# Side-chain changes in a minibinder against ferrous iron transport protein A

The starting design is a 92-residue minibinder of helices and strands, and modeling gives it no reliable placement on its target, ferrous iron transport protein A from Actinomycetes. All structures here are computed rather than measured, so every effect on binding is a prediction.

Target sequence: MIPGPAPVPDAASAREREAVERILGRPLSQSWPAGALAPGSRVVVLRDPAWDGPWKIEFQGTIDAMGAPEPVQHPHAHPGELTYWVTFDAPQRDSDGCGPYRKAQIWGRYLRSEPDPEVGA

Starting binder sequence: MSRREKEENVERHARAFEEVLRRRGYSPEKVERYGEKLRRALRRRYRGRVEEIKLHVDEGLVAIKLVYKNGAVAFISYPFEAVDEFVELISQ

Structure prediction before any mutation:
């Protein structure tokens, strides 16, 4: 059973979620906020033009169902701003050349949704 | 975090990583080399845009969380069987 687009393997996803929860010391939220980007949504991850980072380029990814978006707790976040788990289409480097990384939490203002890539879900 | 706190964090993570490598039967030479690669990689990230690092390592899993100064978070997770790839990744 090897589908053309790879589904997210259940055991690998559960292990990854467990690892993140262990690092955070708390469970990831499963309560998806109204109006938030849905899991499986296609996005472009944007650079912060004022800070020149954190990523080296802009790139595509997918909103990851591993955890629901959560409020950003940072002085520079807009009120009600959410941070999302995003799985990258390809490994990416930060502006310092470090990496590659395959997943990160990205603030909603640094995500641009892409319309209608029907088969990408 | 102060420079001293970052260095203590680097050492704590490196020692934990080395201990798991020993338990998994890695040679003393490889334990030392991988530990040094990890120390160098974490120090480089702290000199750059990263303000906080958490590493989790046990005999089944290697995972690292990086918190950037602008609030972005990168997360990398590998099964321990892929630890050679993890070390290569963080060394780049």
């Amino acid at each position: 059973m090897i589908p053309g687009p790879a589904p997210v393997p259940d055991a690998a996803s559960a292990r990854e979620r467990e690892a993140v929860e262990r690092i955070l010391g708390r469970p990831l939220s499963q309560s998806w906020p109204a109006g938030a980007l849905a899991p499986g949504s296609r996005v472009v991850v944007l650079r912060d033009p004022a800070w020149d980072g954190p990523w080296k380029i802009e790139f595509q990814g997918t909103i990851d169902a591993m955890g629901a978006p959560e409020p950003v707790q940072h002085p520079h976040a807009h009120p009600g701003e959410l941070t999302y788990w995003v799985t990258f289409d390809a490994p990416q480097r930060d502006s310092d050349g470090c990496g590659p990384y395959r997943k990160a939490q990205i603030w909603g203002r640094y995500l641009r949704s892409e319309p209608d890539p029907e088969v990408g879900a | 975090m102060s420079r001293r706190e970052k260095e203590e964090n680097v050492e704590r993570h490196a020692r934990a990583f080395e201990e798991v490598l020993r338990r998994r039967g890695y040679s003393p030479e490889k334990v030392e080399r991988y530990g040094e690669k990890l120390r160098r990689a974490l120090r480089r990230r702290y000199r750059g845009r990263v303000e906080e690092i958490k590493l989790h390592v046990d005999e089944g899993l290697v995972a690292i969380k990086l918190v950037y100064k602008n609030g972005a978070v990168a997360f990398i997770s590998y099964p321990f069987e892929a630890v050679d790839e993890f070390v290569e990744l963080i060394s780049q």

## 1. F75H

Here we examine F75H, on the binder's third strand, where the contacts of Phe75 are unknown. Predicted binding is diminished. The binder still has no settled position, so contacts cannot explain the loss.

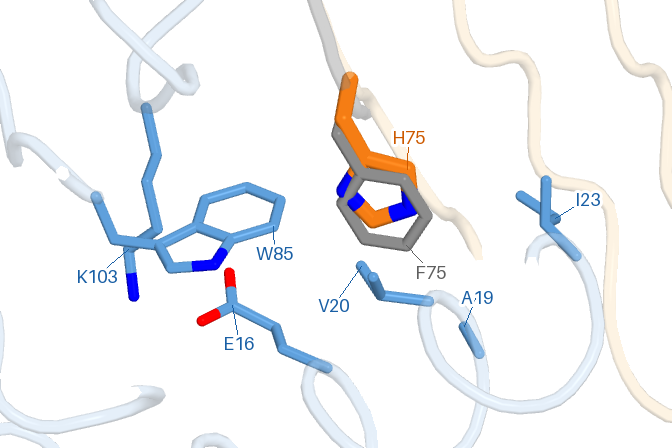
F75H, with the old side chain gray, the new one orange, and target residues including Val20, Ile23 and Trp85 blue. The close-ups each come from a single predicted structure, whose polar contacts are dashed; the text goes by what most predictions agree on, which may be fewer bonds.

## 2. R45E/F75Y

R45E/F75Y reverses a charge on the binder's second helix and adds a hydroxyl to Phe75; neither original residue has assignable partners. The variant is predicted to be looser than the start. Its placement remains uncertain, and the two effects cannot be separated.

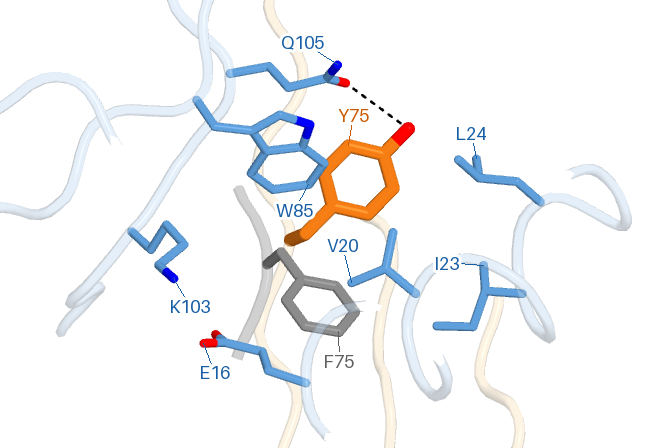
F75Y among target residues including Val20, Ile23, Leu24 and Trp85.

## 3. N70G/F75V

Through N70G/F75V the binder loses a loop side chain and trades a ring for a small branched group, again at sites with unknown contacts. Computed affinity falls. No dependable pose emerges to say why, and the start remains the working design.

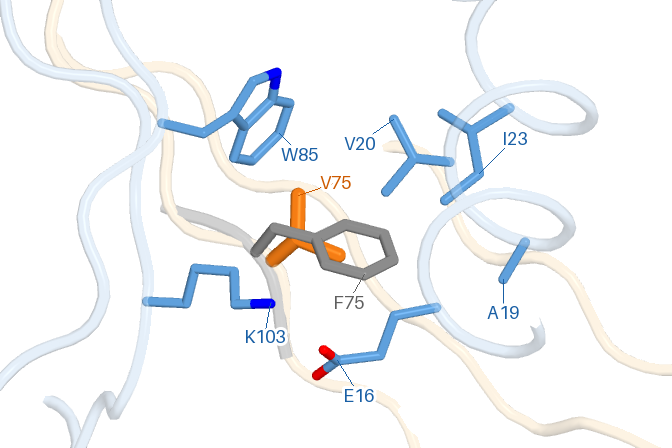
F75V with target Ala19, Val20, Ile23 and Trp85.

## 4. N70S/F75W

N70S/F75W puts serine and tryptophan at those same unplaced sites. Per the model, it greatly boosts affinity, and it becomes the working design.

The binder now has a defined seat. Its Trp75 lies against target Val20, Ile23, Leu24 and Trp85, hydrogen-bonds to Gln105, and pairs backbone to backbone with Lys103. Binder Ser70 only grazes target Trp51, Gly53, Pro54 and Trp107. The broad indole plausibly suits the hydrophobic patch, though the gain belongs to the pair of changes.

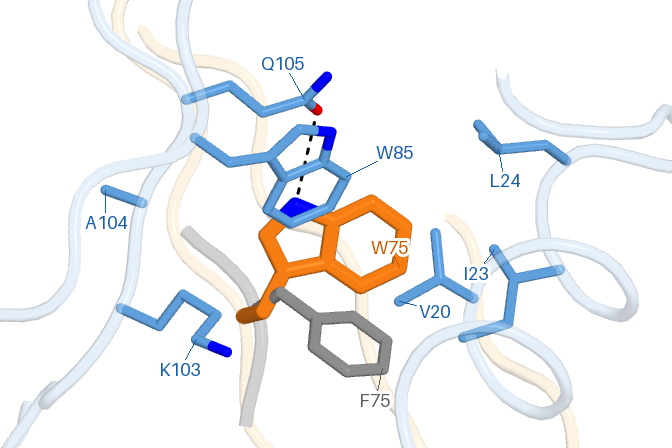
F75W with target Val20, Ile23, Leu24, Trp85, Lys103 and Gln105.

## 5. W75Q

Here W75Q replaces the indole on that hydrophobic patch with a flexible amide. Predicted binding is sharply diminished, and the binder loses its defined seat. Glutamine can hydrogen-bond but offers little nonpolar surface. Binder Ser70 is still present, so the pose appears to depend on Trp75, which stays.

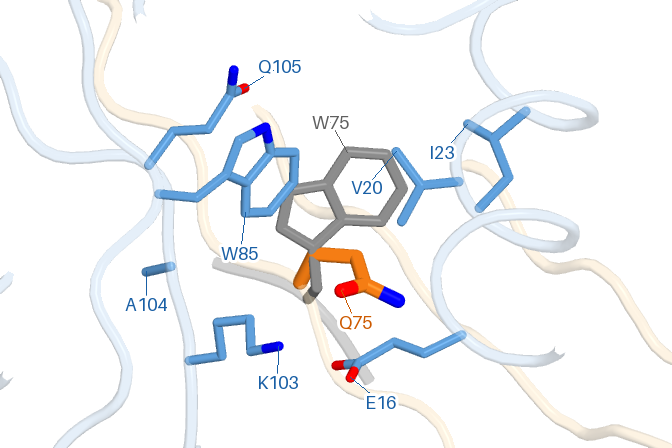
W75Q with target Val20, Ile23, Trp85 and Gln105.

## 6. A74Y

A74Y enlarges the neighboring binder residue, Ala74, whose methyl group meets target Tyr101. The variant is predicted to be far looser than the working design. It has no reliable pose, perhaps because the ring cannot fit where the strand lies close to the target.

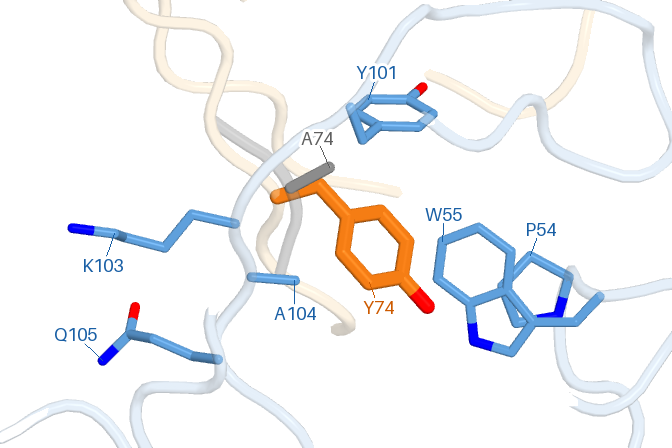
A74Y with target Pro54, Trp55 and Tyr101.

## 7. A74L

Through A74L, the same contact with target Tyr101 gets an aliphatic side chain. Computed affinity falls steeply, and the placement is again undefined. Since leucine and tyrosine fare alike, size is the likely problem. The binder keeps Ala74.

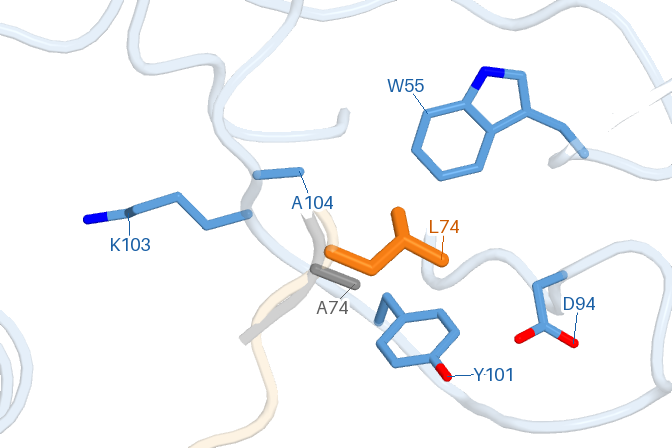
A74L with target Trp55, Asp94 and Tyr101.

## 8. L66F

L66F alters the binder's second strand, where Leu66 also rests against target Tyr101. The model indicates a large boost in affinity, and the change is carried forward.

Phe66 keeps the same partner, while binder Ser70 gains a backbone hydrogen bond to target Trp51. A phenyl ring may fit the tyrosine better and settle the nearby binder loop.

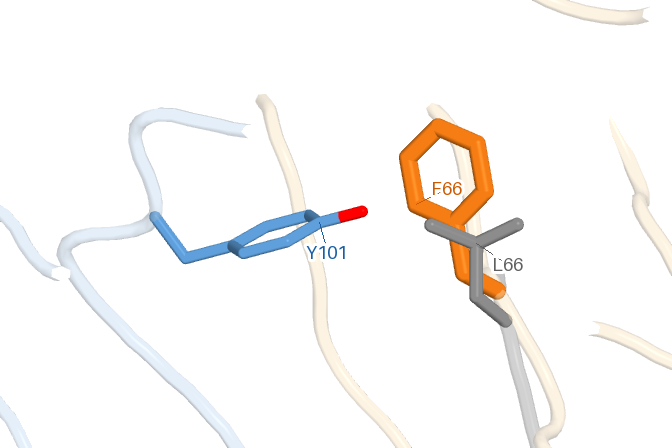
L66F beside target Tyr101.

## 9. F66W

Here we examine F66W, which enlarges the binder ring facing target Tyr101. Predicted binding is greatly diminished, and no trustworthy pose remains. Being aromatic is apparently not enough: the space seems to accept a phenyl ring but not an indole.

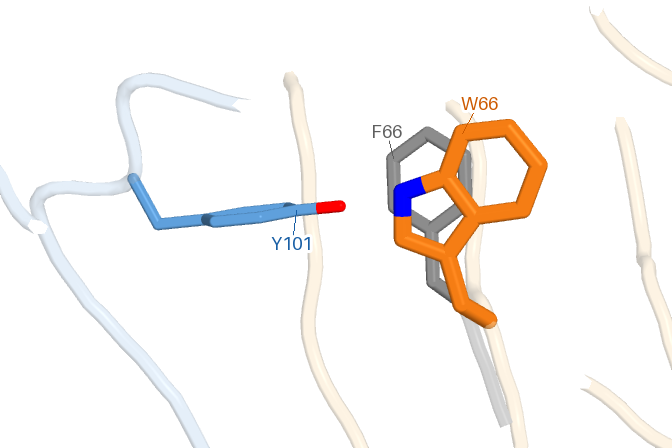
F66W beside target Tyr101.

## 10. D58E/F66L

D58E/F66L lengthens binder Asp58, which forms a salt bridge with target Arg22, and restores leucine against target Tyr101. The binder is expected to be much looser, so neither change is kept.

Glu58 merely brushes target Arg15 and Arg22. Leu66 still meets the tyrosine, but binder Ser70 loses its backbone bond to target Trp51. Given variant 8, the reversion could account for the drop, leaving the cost of D58E uncertain.

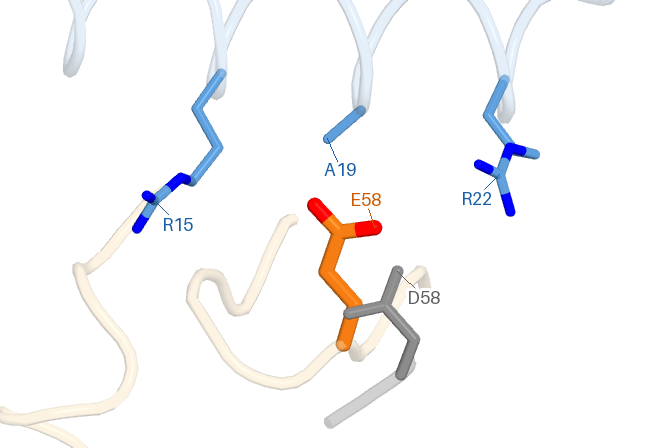
D58E with target Arg15, Ala19 and Arg22.

## 11. L89D

Through L89D, a carboxylate enters the binder's third helix, where Leu89 leans on target Pro100. Predicted affinity rises, and the working design takes the change. Asp89 touches the same proline and forms no new salt bridge, so the contacts leave the gain unexplained.

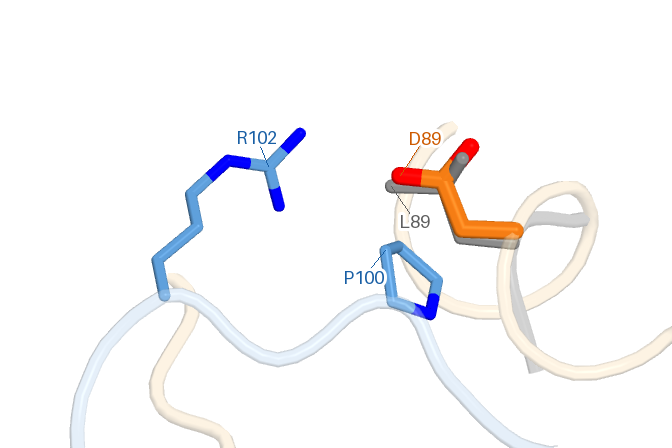
L89D with target Pro100 and Arg102.

## 12. R49I

R49I removes a binder loop arginine that forms salt bridges with target Asp52 and Asp96, a hydrogen bond to Ser95, and a backbone bond to Asp96. Per the model, affinity is essentially unaltered, and Arg49 stays.

Ile49 retains the backbone bond and nestles against target Pro54, Asp94 and Asp96. That packing may offset the lost polar interactions, which are often worth little when exposed to water.

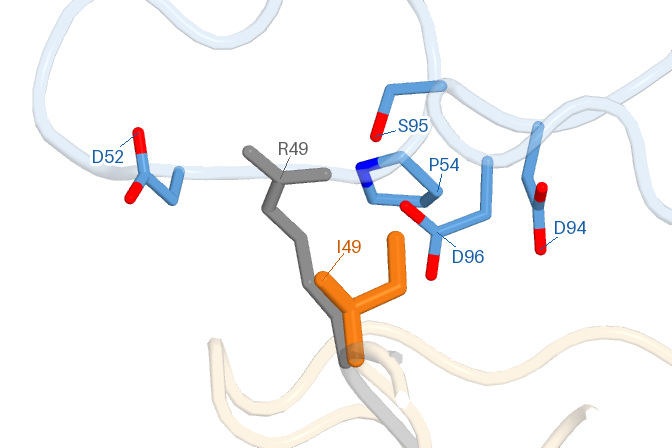
R49I with target Asp52, Pro54, Asp94, Ser95 and Asp96.

## 13. I76K

Here I76K places a charge on the binder's third strand, where Ile76 contacts target Tyr101. Predicted binding is diminished, and isoleucine is retained.

Lys76 still touches the tyrosine and hydrogen-bonds to the backbone of target Pro100. Binder Arg49 gains packing against target Asp96, but binder Arg45 loses its bond to the backbone of target Gly99. That loss, or the cost of partly burying a charge, may outweigh the additions.

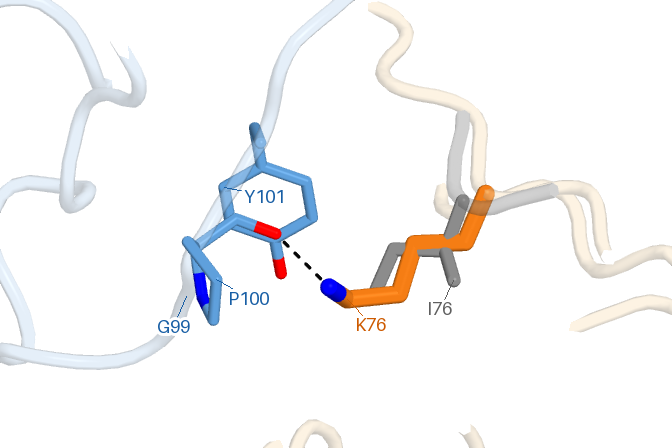
I76K with target Gly99, Pro100 and Tyr101.

## 14. L61I

L61I moves the branch point of binder Leu61, a second-strand residue lying against Arg15 and Ala19 on the target helix. The variant is predicted to be tighter and becomes the working design. Ile61 keeps both partners and adds target Glu16, suggesting a better fit along the helix.

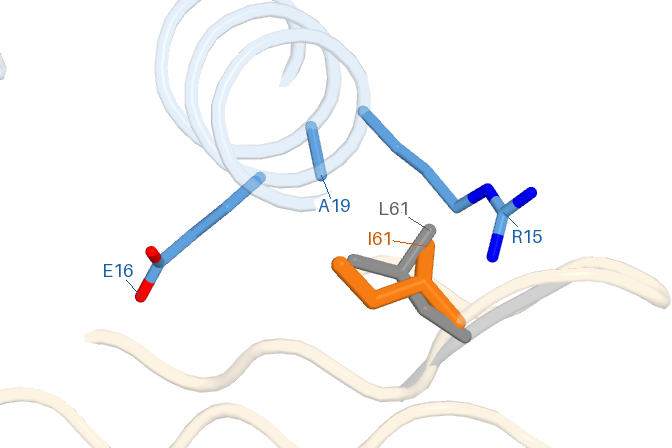
L61I with target Arg15, Glu16 and Ala19.

## 15. I61Q

Through I61Q, the binder side chain against target Arg15, Glu16 and Ala19 becomes polar. Computed affinity holds about steady, and Ile61 stays.

Gln61 covers the same residues, although binder Ser70 loses a backbone hydrogen bond to target His74. Coverage of this partly charged stretch may matter more than hydrophobicity.

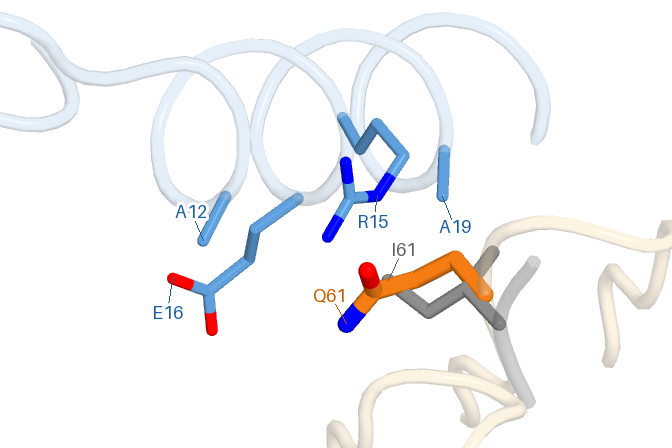
I61Q with target Ala12, Arg15, Glu16 and Ala19.

## 16. G60Y

G60Y adds a ring at binder Gly60, a loop residue that scarcely reaches target Arg15. The model suggests little effect on affinity, so glycine is kept.

Tyr60 lies against that arginine, and binder Gln92 gains a hydrogen bond to target Arg93. However, binder Ile61 loses its contact with the arginine, and binder Ser70 its backbone bond to target His74. The gains and losses may simply cancel.

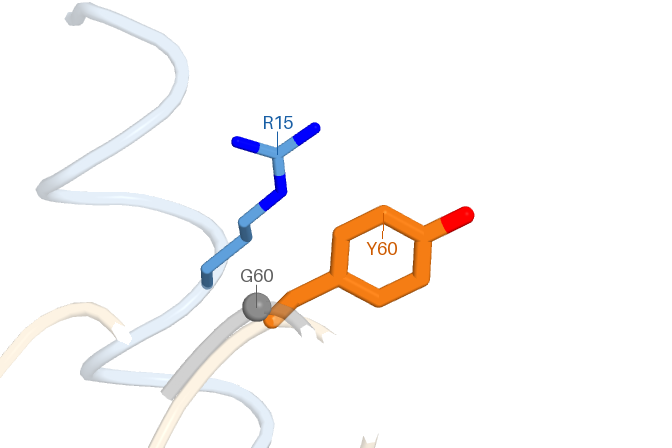
G60Y beside target Arg15.

## 17. H56F/S70D

Here we examine H56F/S70D. Binder His56, on the first strand, sits against target Ala19, Arg22 and Ile23, while binder Ser70 touches target Trp51 and makes backbone bonds to it and His74. Predicted binding is essentially unaffected, and neither change is adopted.

Phe56 keeps the histidine's partners, and Asp70 still touches the tryptophan and hydrogen-bonds to both target residues. Preserved contacts probably explain the tie, though opposing effects could be hidden.

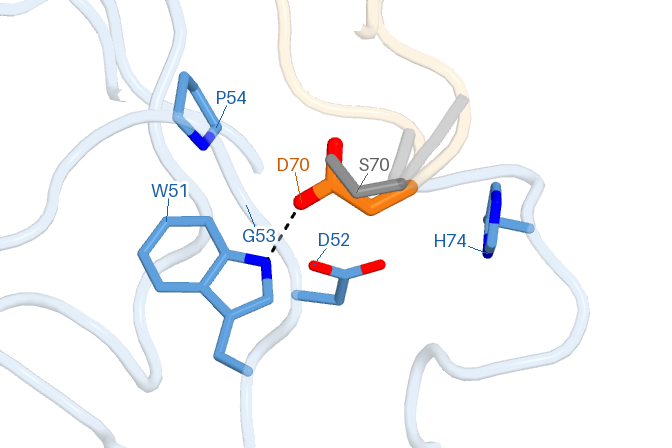
S70D with target Trp51, Asp52, Gly53, Pro54 and His74.

## The best design and what the target wants

The best design is variant 14, carrying L61I/L66F/N70S/F75W/L89D. It has a confidently modeled interface and is predicted to bind far better than the start.

Final binder sequence: MSRREKEENVERHARAFEEVLRRRGYSPEKVERYGEKLRRALRRRYRGRVEEIKLHVDEGIVAIKFVYKSGAVAWISYPFEAVDEFVEDISQ

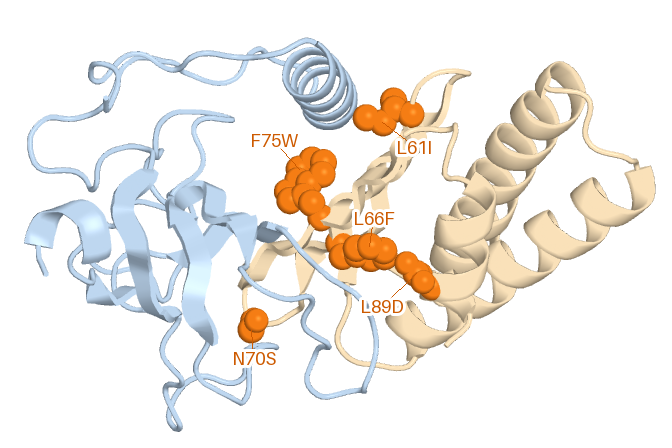
The final complex, with the target pale blue, the binder pale orange, and side chains that differ from the start as orange spheres.

The predictions favor a binder strand that pairs with the target's own, here through backbone bonds from Val73 and Trp75 to target Gln105 and Lys103. Trp75 also covers the hydrophobic patch of target Val20, Ile23, Leu24 and Trp85, and only variants with tryptophan there achieve a defined pose. Around target Tyr101, the preference is for closely sized nonpolar binder side chains: alanine at 74, phenylalanine at 66 and isoleucine at 76. Binder Arg45 and Tyr68 add hydrogen bonds to that tyrosine.

Elsewhere the predictions are more permissive. Binder position 61 takes isoleucine or glutamine along the target helix, 49 takes arginine or isoleucine, and 89 favors aspartate over leucine, while the backbone at 70 bonds to target Trp51 and His74. The binder changes they argue against are bulk at 74, an indole or a return to leucine at 66, lysine at 76 and giving up the tryptophan at 75.